Student: What surface does this minibinder cover on its target, the PadR N-terminal domain-containing transcription regulator from Eubacteriales?

The target sequence is: MSTVNLLILGVLMEQPMNAYEMQKVMDSRYIKRWTKISTPSIYRNLVTLCDRGYIDGEVVKEGEMPQKTIYTINEKGKDYFFDLMEKCIDKPETVYLPFTAFIANIEKLDDATGKAMLDRLYQTFFDKAHRLEAVAKAPLVYQGTSVIDLNRRMYLLFCDWIKEFKENYYG

The 66-residue starting binder is: GPDYDVEQFERLKAELRRLRAEAAAAEGDEDAQERIQERVNEAVLDFIAENDSLEAHRALKKFLDE

Tutor: It covers a mostly helical surface that includes target Y20, T39, P40, Y43, R44 and D51, along with a strand carrying K68, T69 and Y71. The binder meets it with helices 2 and 3 and the loop between them. Every structure here, and every gain, loss or lack of change, is computed rather than measured. Each mutant is compared with the template, the best design so far, from which it is made.

Student: What does L64→F do in binder helix 3?

Tutor: It is predicted to weaken binding. The leucine rests against target P40, and its backbone hydrogen-bonds to target R44. With phenylalanine the binder cannot be placed reliably, perhaps because the ring is too bulky there.

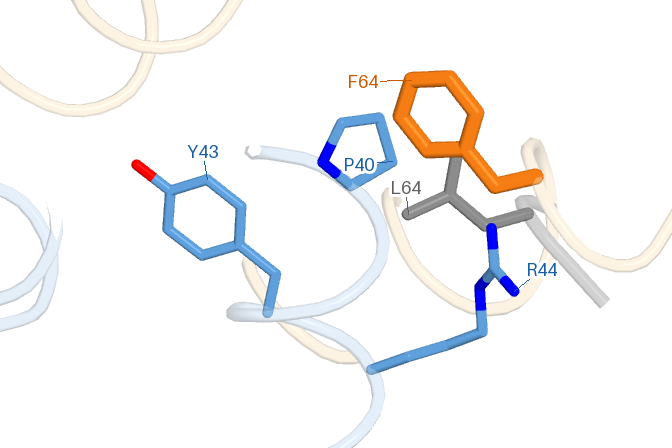
Binder edit L64→F, with the old side chain gray, the new one orange and target P40, Y43 and R44 blue. Dashes in these pictures mark polar contacts in a single prediction; the text follows the consensus of the predictions, so the two can differ.

Student: And V40→I, in helix 2?

Tutor: That is predicted to be harmless, but without a gain the template stays. Both side chains touch target P40, so there seems to be room for an extra methyl group. Binder D52 picks up contact with target N18, while binder L64 trades its hydrogen bond to target R44 for packing.

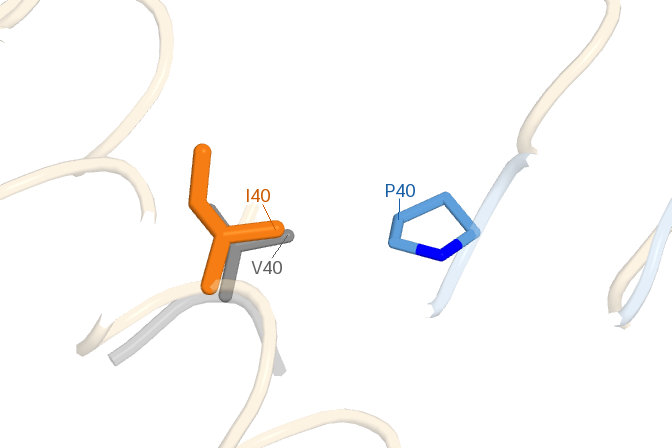
Binder edit V40→I beside target P40.

Student: What about E38→R in helix 2 with D52→Y in the loop?

Tutor: This mutant scores far below the template. Binder E38 only grazes target K32, whereas binder D52 lies against target K68 and hydrogen-bonds to T69 through both backbone and side chain. No dependable bound arrangement remains. Losing the aspartate is a plausible cause, but the edits are not separated.

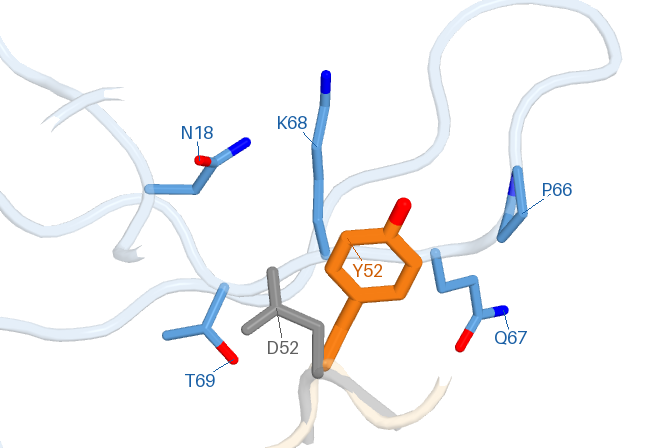
Binder edit D52→Y near target N18, K68 and T69.

Student: How does L54→F fare in helix 3?

Tutor: It scores about level with the template and is not kept. Like leucine, the ring lies against target T69 and Y71. It adds contact with target C50 and a backbone hydrogen bond to T69, to no evident benefit.

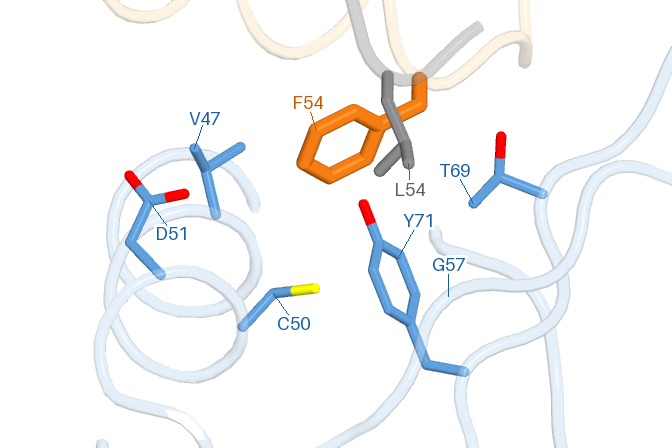
Binder edit L54→F among target C50, T69 and Y71.

Student: Suppose L54→M comes with E66→Q, at the binder's tail?

Tutor: The pair is predicted to be helpful, and this mutant becomes the template. Methionine keeps the packing against target T69 and Y71 and gains a backbone hydrogen bond to T69, while binder L64 loses its bond to target R44. Binder position 66 has no lasting target contact either way. Neither edit can be credited alone.

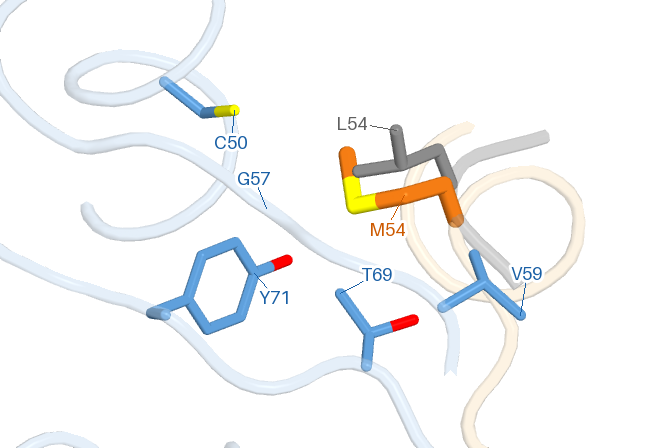
Binder edit L54→M with target T69 and Y71.

Student: What happens with D52→Q?

Tutor: It is predicted to be harmful. Glutamine preserves the contacts with target N18 and K68 and the bonds made by the loop's backbone, but loses the side-chain hydrogen bond to the backbone of target T69. Aspartate's length and charge probably suit that bond better.

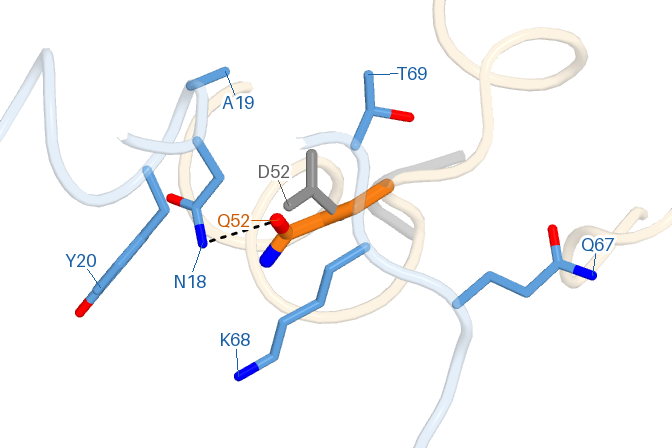
Binder edit D52→Q beside target N18, K68 and T69.

Student: And K61→D, in helix 3?

Tutor: That is predicted to weaken binding greatly. Lysine lies along target R44 and V47, and with aspartate the complex becomes uncertain. An acid near arginine might look attractive, but lysine's long carbon chain may be what this spot needs.

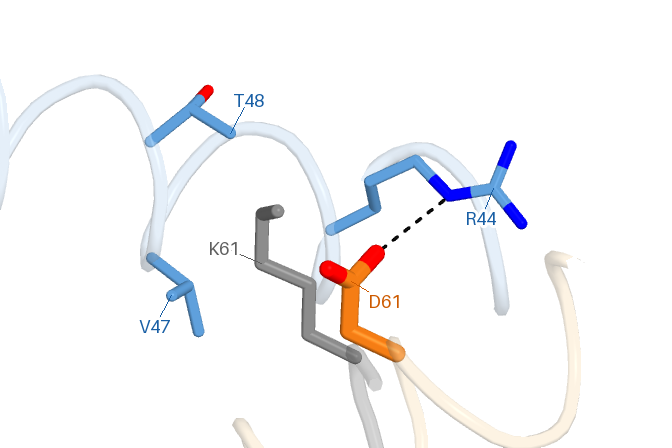
Binder edit K61→D facing target R44, V47 and T48.

Student: What comes of L45→Q in helix 2?

Tutor: Predicted binding is essentially unchanged, and the template keeps leucine. Glutamine holds on to target Y20 but lets go of Q23, while binder M54 gains contact with target C50. The position apparently tolerates a polar side chain.

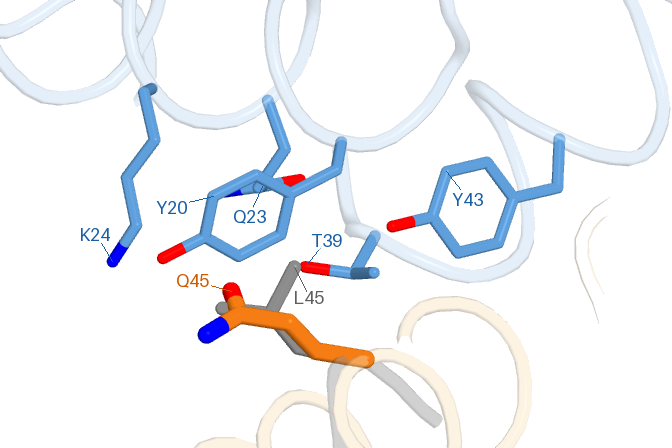
Binder edit L45→Q near target Y20 and Q23.

Student: How about D52→S in the loop?

Tutor: It scores far below the template. Aspartate's hydrogen bonds to target N18 and T69 give way to a complex too uncertain to interpret. Serine can hydrogen-bond too, but is shorter and uncharged, so it may fail to secure the loop to the strand.

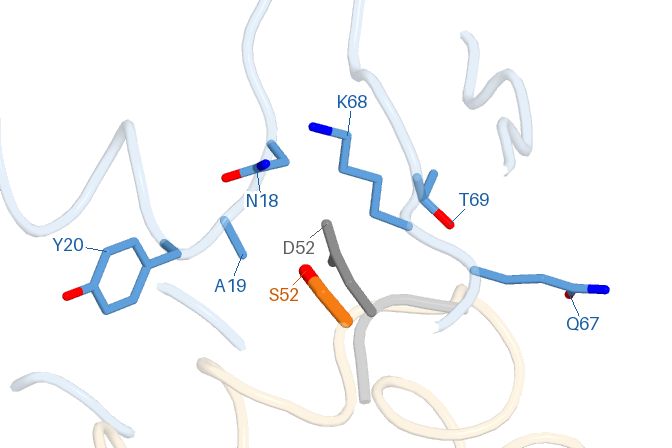
Binder edit D52→S with target N18, K68 and T69.

Student: What does N41→W do in helix 2?

Tutor: It is predicted to be very harmful. Asparagine sits against target T39 and hydrogen-bonds to its backbone, whereas the mutant has no reliable placement. Such a close polar approach probably cannot accommodate a large ring system.

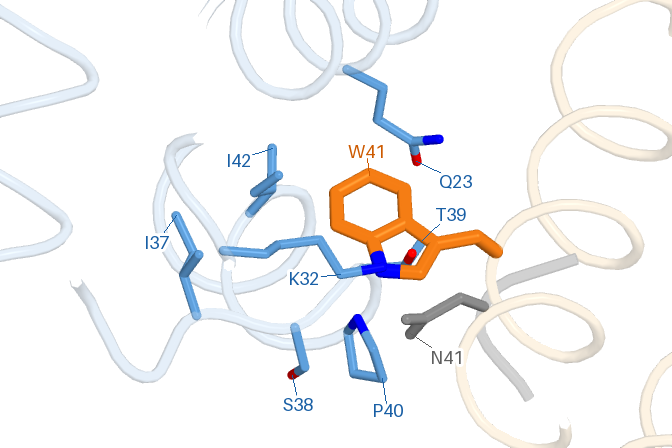
Binder edit N41→W beside target S38, T39 and P40.

Student: And I48→Y in helix 2, together with D52→H?

Tutor: Together they are predicted to weaken binding sharply. In the template, isoleucine touches target A19, Y20 and Y43, and aspartate bonds to target N18 and T69. The mutant's contacts cannot be trusted, and either edit could be responsible.

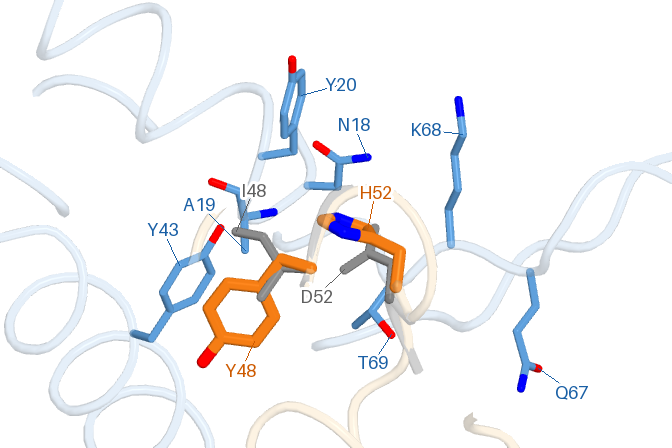
Binder edits I48→Y and D52→H, laid onto the earlier design's pose, near target N18, Y20, Y43 and T69.

Student: What about H57→T in helix 3?

Tutor: This mutant scores below the template. Histidine contacts target T69 and Y71 and hydrogen-bonds to Y71. Threonine touches target Y43 and V47 instead, which apparently does not make up for the lost link to the strand.

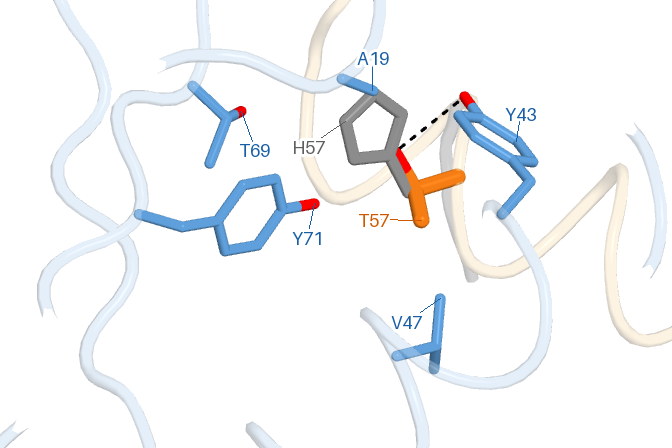
Binder edit H57→T among target Y43, V47, T69 and Y71.

Student: Suppose I48→F is combined with M54→L?

Tutor: That is predicted to strengthen binding greatly, and both edits enter the template. Phenylalanine keeps target Y43 but gives up A19 and Y20. The restored leucine retains methionine's contacts with target T69 and Y71 and adds G57, while binder L45 shifts from target Q23 to T39. These small changes do not explain so large a gain or show which edit supplies it.

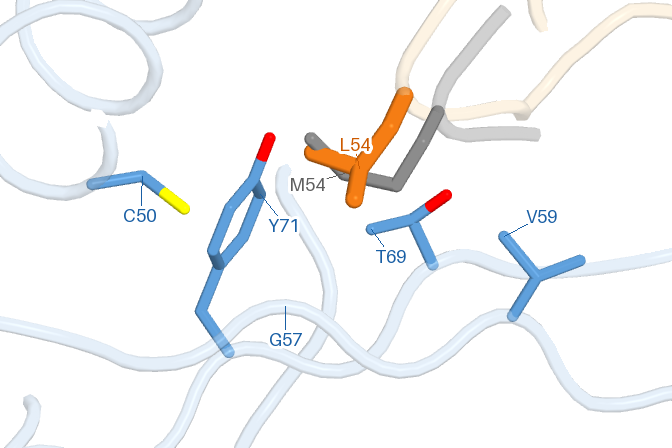
Binder edit M54→L against target G57, T69 and Y71.

Student: How do E34→R in helix 2 and L60→R in helix 3 fare?

Tutor: The pair is predicted to be very harmful. Binder E34 forms a salt bridge with target R131, and binder L60 leans on target Y43; with the arginines, no convincing complex emerges. Repulsion from R131, a charge forced into a nonpolar contact, or both could account for it.

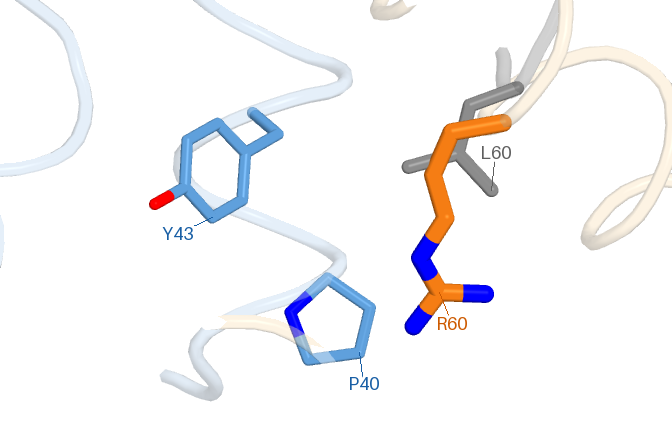
Binder edit L60→R near target P40 and Y43.

Student: And N41→L with D52→H?

Tutor: This mutant scores far below the template. The original side chains hydrogen-bond to the target backbone at T39 and T69 respectively, and without them the binder's position is uncertain. Leucine's side chain cannot make such a bond and histidine has a different shape, so either may contribute.

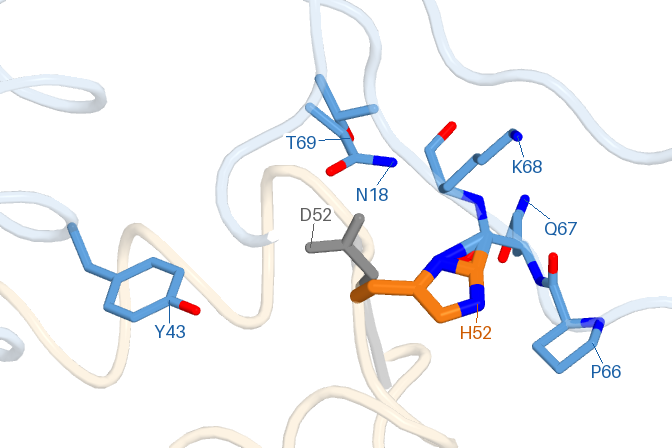
Binder edit D52→H beside target N18, K68 and T69.

Student: What does F48→G do?

Tutor: It is predicted to strengthen binding, so glycine joins the template. Where the ring rests on target Y43, glycine hardly reaches it. Binder L45 and A49 gain contact with target Q23 and Y20 respectively, and binder D52 regains its hydrogen bond to target N18, though binder H57, K61 and L64 each lose some packing. Glycine usually destabilizes helices, but removing the ring may let its neighbours settle closer.

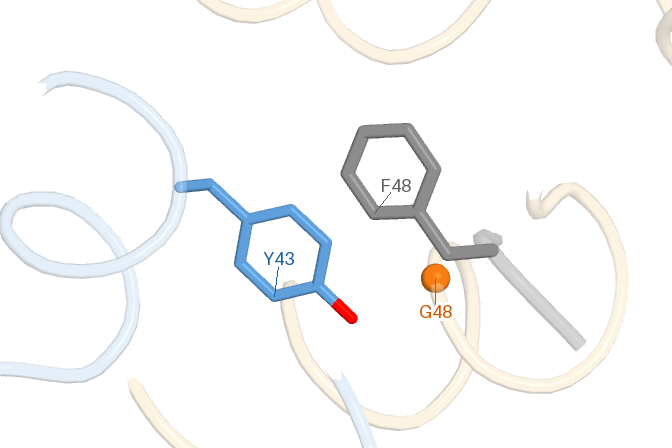
Binder edit F48→G next to target Y43.

Student: What about N41→L with L64→T?

Tutor: They are predicted to weaken binding severely. The template has asparagine bonded to the backbone of target T39 and leucine against target P40, while the mutant cannot be positioned with confidence. It removes a polar group and shrinks a nonpolar one at once, so their shares are unknown.

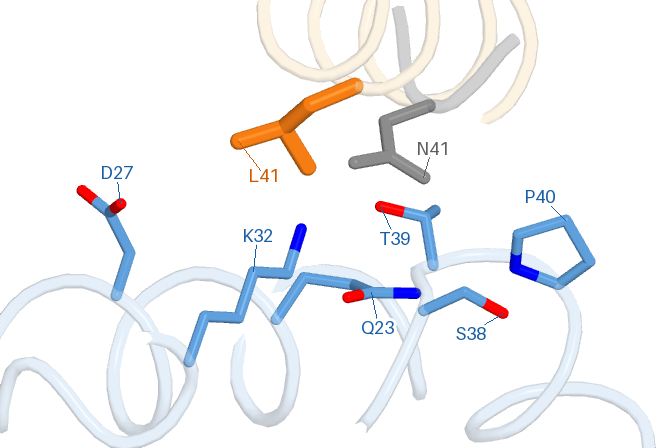
Binder edit N41→L near target S38, T39 and P40.

Student: And L60→V?

Tutor: It scores below the template. Leucine reaches target Y43, but valine makes no persistent contact, and binder L45 also loses touch with target T39. The shorter side chain probably cannot span the gap.

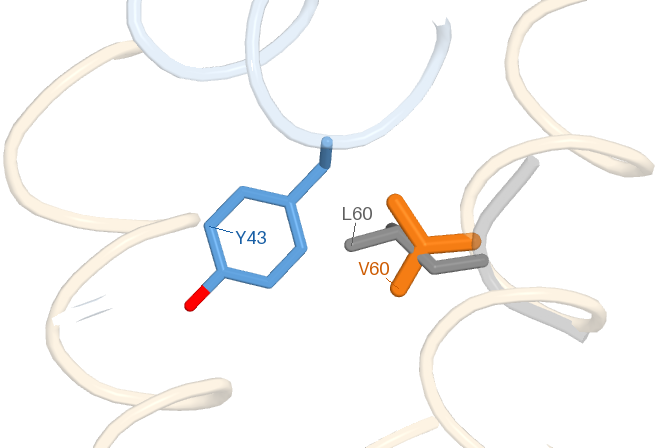
Binder edit L60→V beside target Y43.

Student: How do R58→K and K61→N fare in helix 3?

Tutor: They are predicted to be very harmful. Lysine keeps arginine's salt bridge to target D51 and adds contact with V47. Asparagine loses target V47 but still touches R44 and hydrogen-bonds to its backbone. Elsewhere, binder D3 and S53 meet target Q67, and binder L45 leaves target T39. These contacts do not readily explain so large a drop.

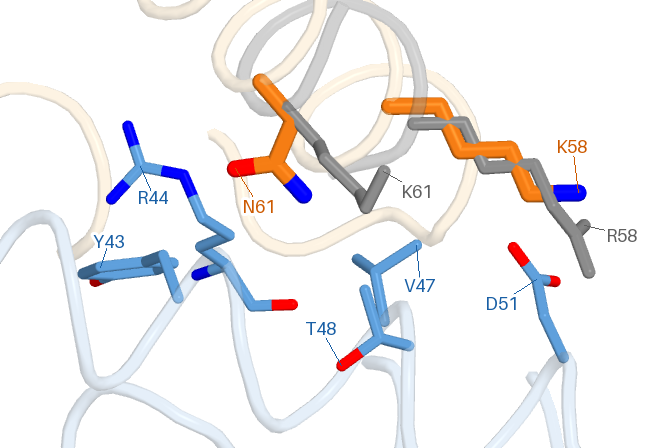
Binder edits R58→K and K61→N with target R44, V47 and D51.

Student: Which design comes out best overall?

Tutor: The template produced by F48→G, which scores far above the start and has a confidently predicted interface. Because binder position 54 returns to leucine, its net edits are I48→G and E66→Q.

Its sequence is: GPDYDVEQFERLKAELRRLRAEAAAAEGDEDAQERIQERVNEAVLDFGAENDSLEAHRALKKFLDQ

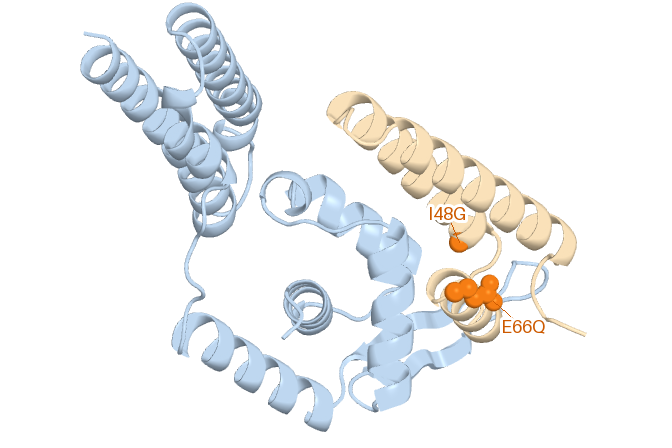
The whole final complex, with the target pale blue, the binder pale orange and the changes I48→G and E66→Q marked by orange spheres.

Student: So what does this target want from a binder?

Tutor: The predictions favor short polar side chains that bond to the target's backbone: binder N41 at target T39, and binder D52 at target T69. They also favor binder H57 bonding to target Y71, binder leucines 60 and 64 against target Y43 and P40, and the long binder K61 along target R44 and V47. Salt bridges from binder R58 and D65 to target D51 and R44 persist, though neither is tested alone.

Binder positions 40, 45 and 54 tolerate some variety, and at 48 glycine is preferred to phenylalanine, so more bulk need not mean a better fit. On the binder, the predictions argue against replacing D52, putting large rings at 41 or 64, shortening 57 or 60, and placing an acid at 61.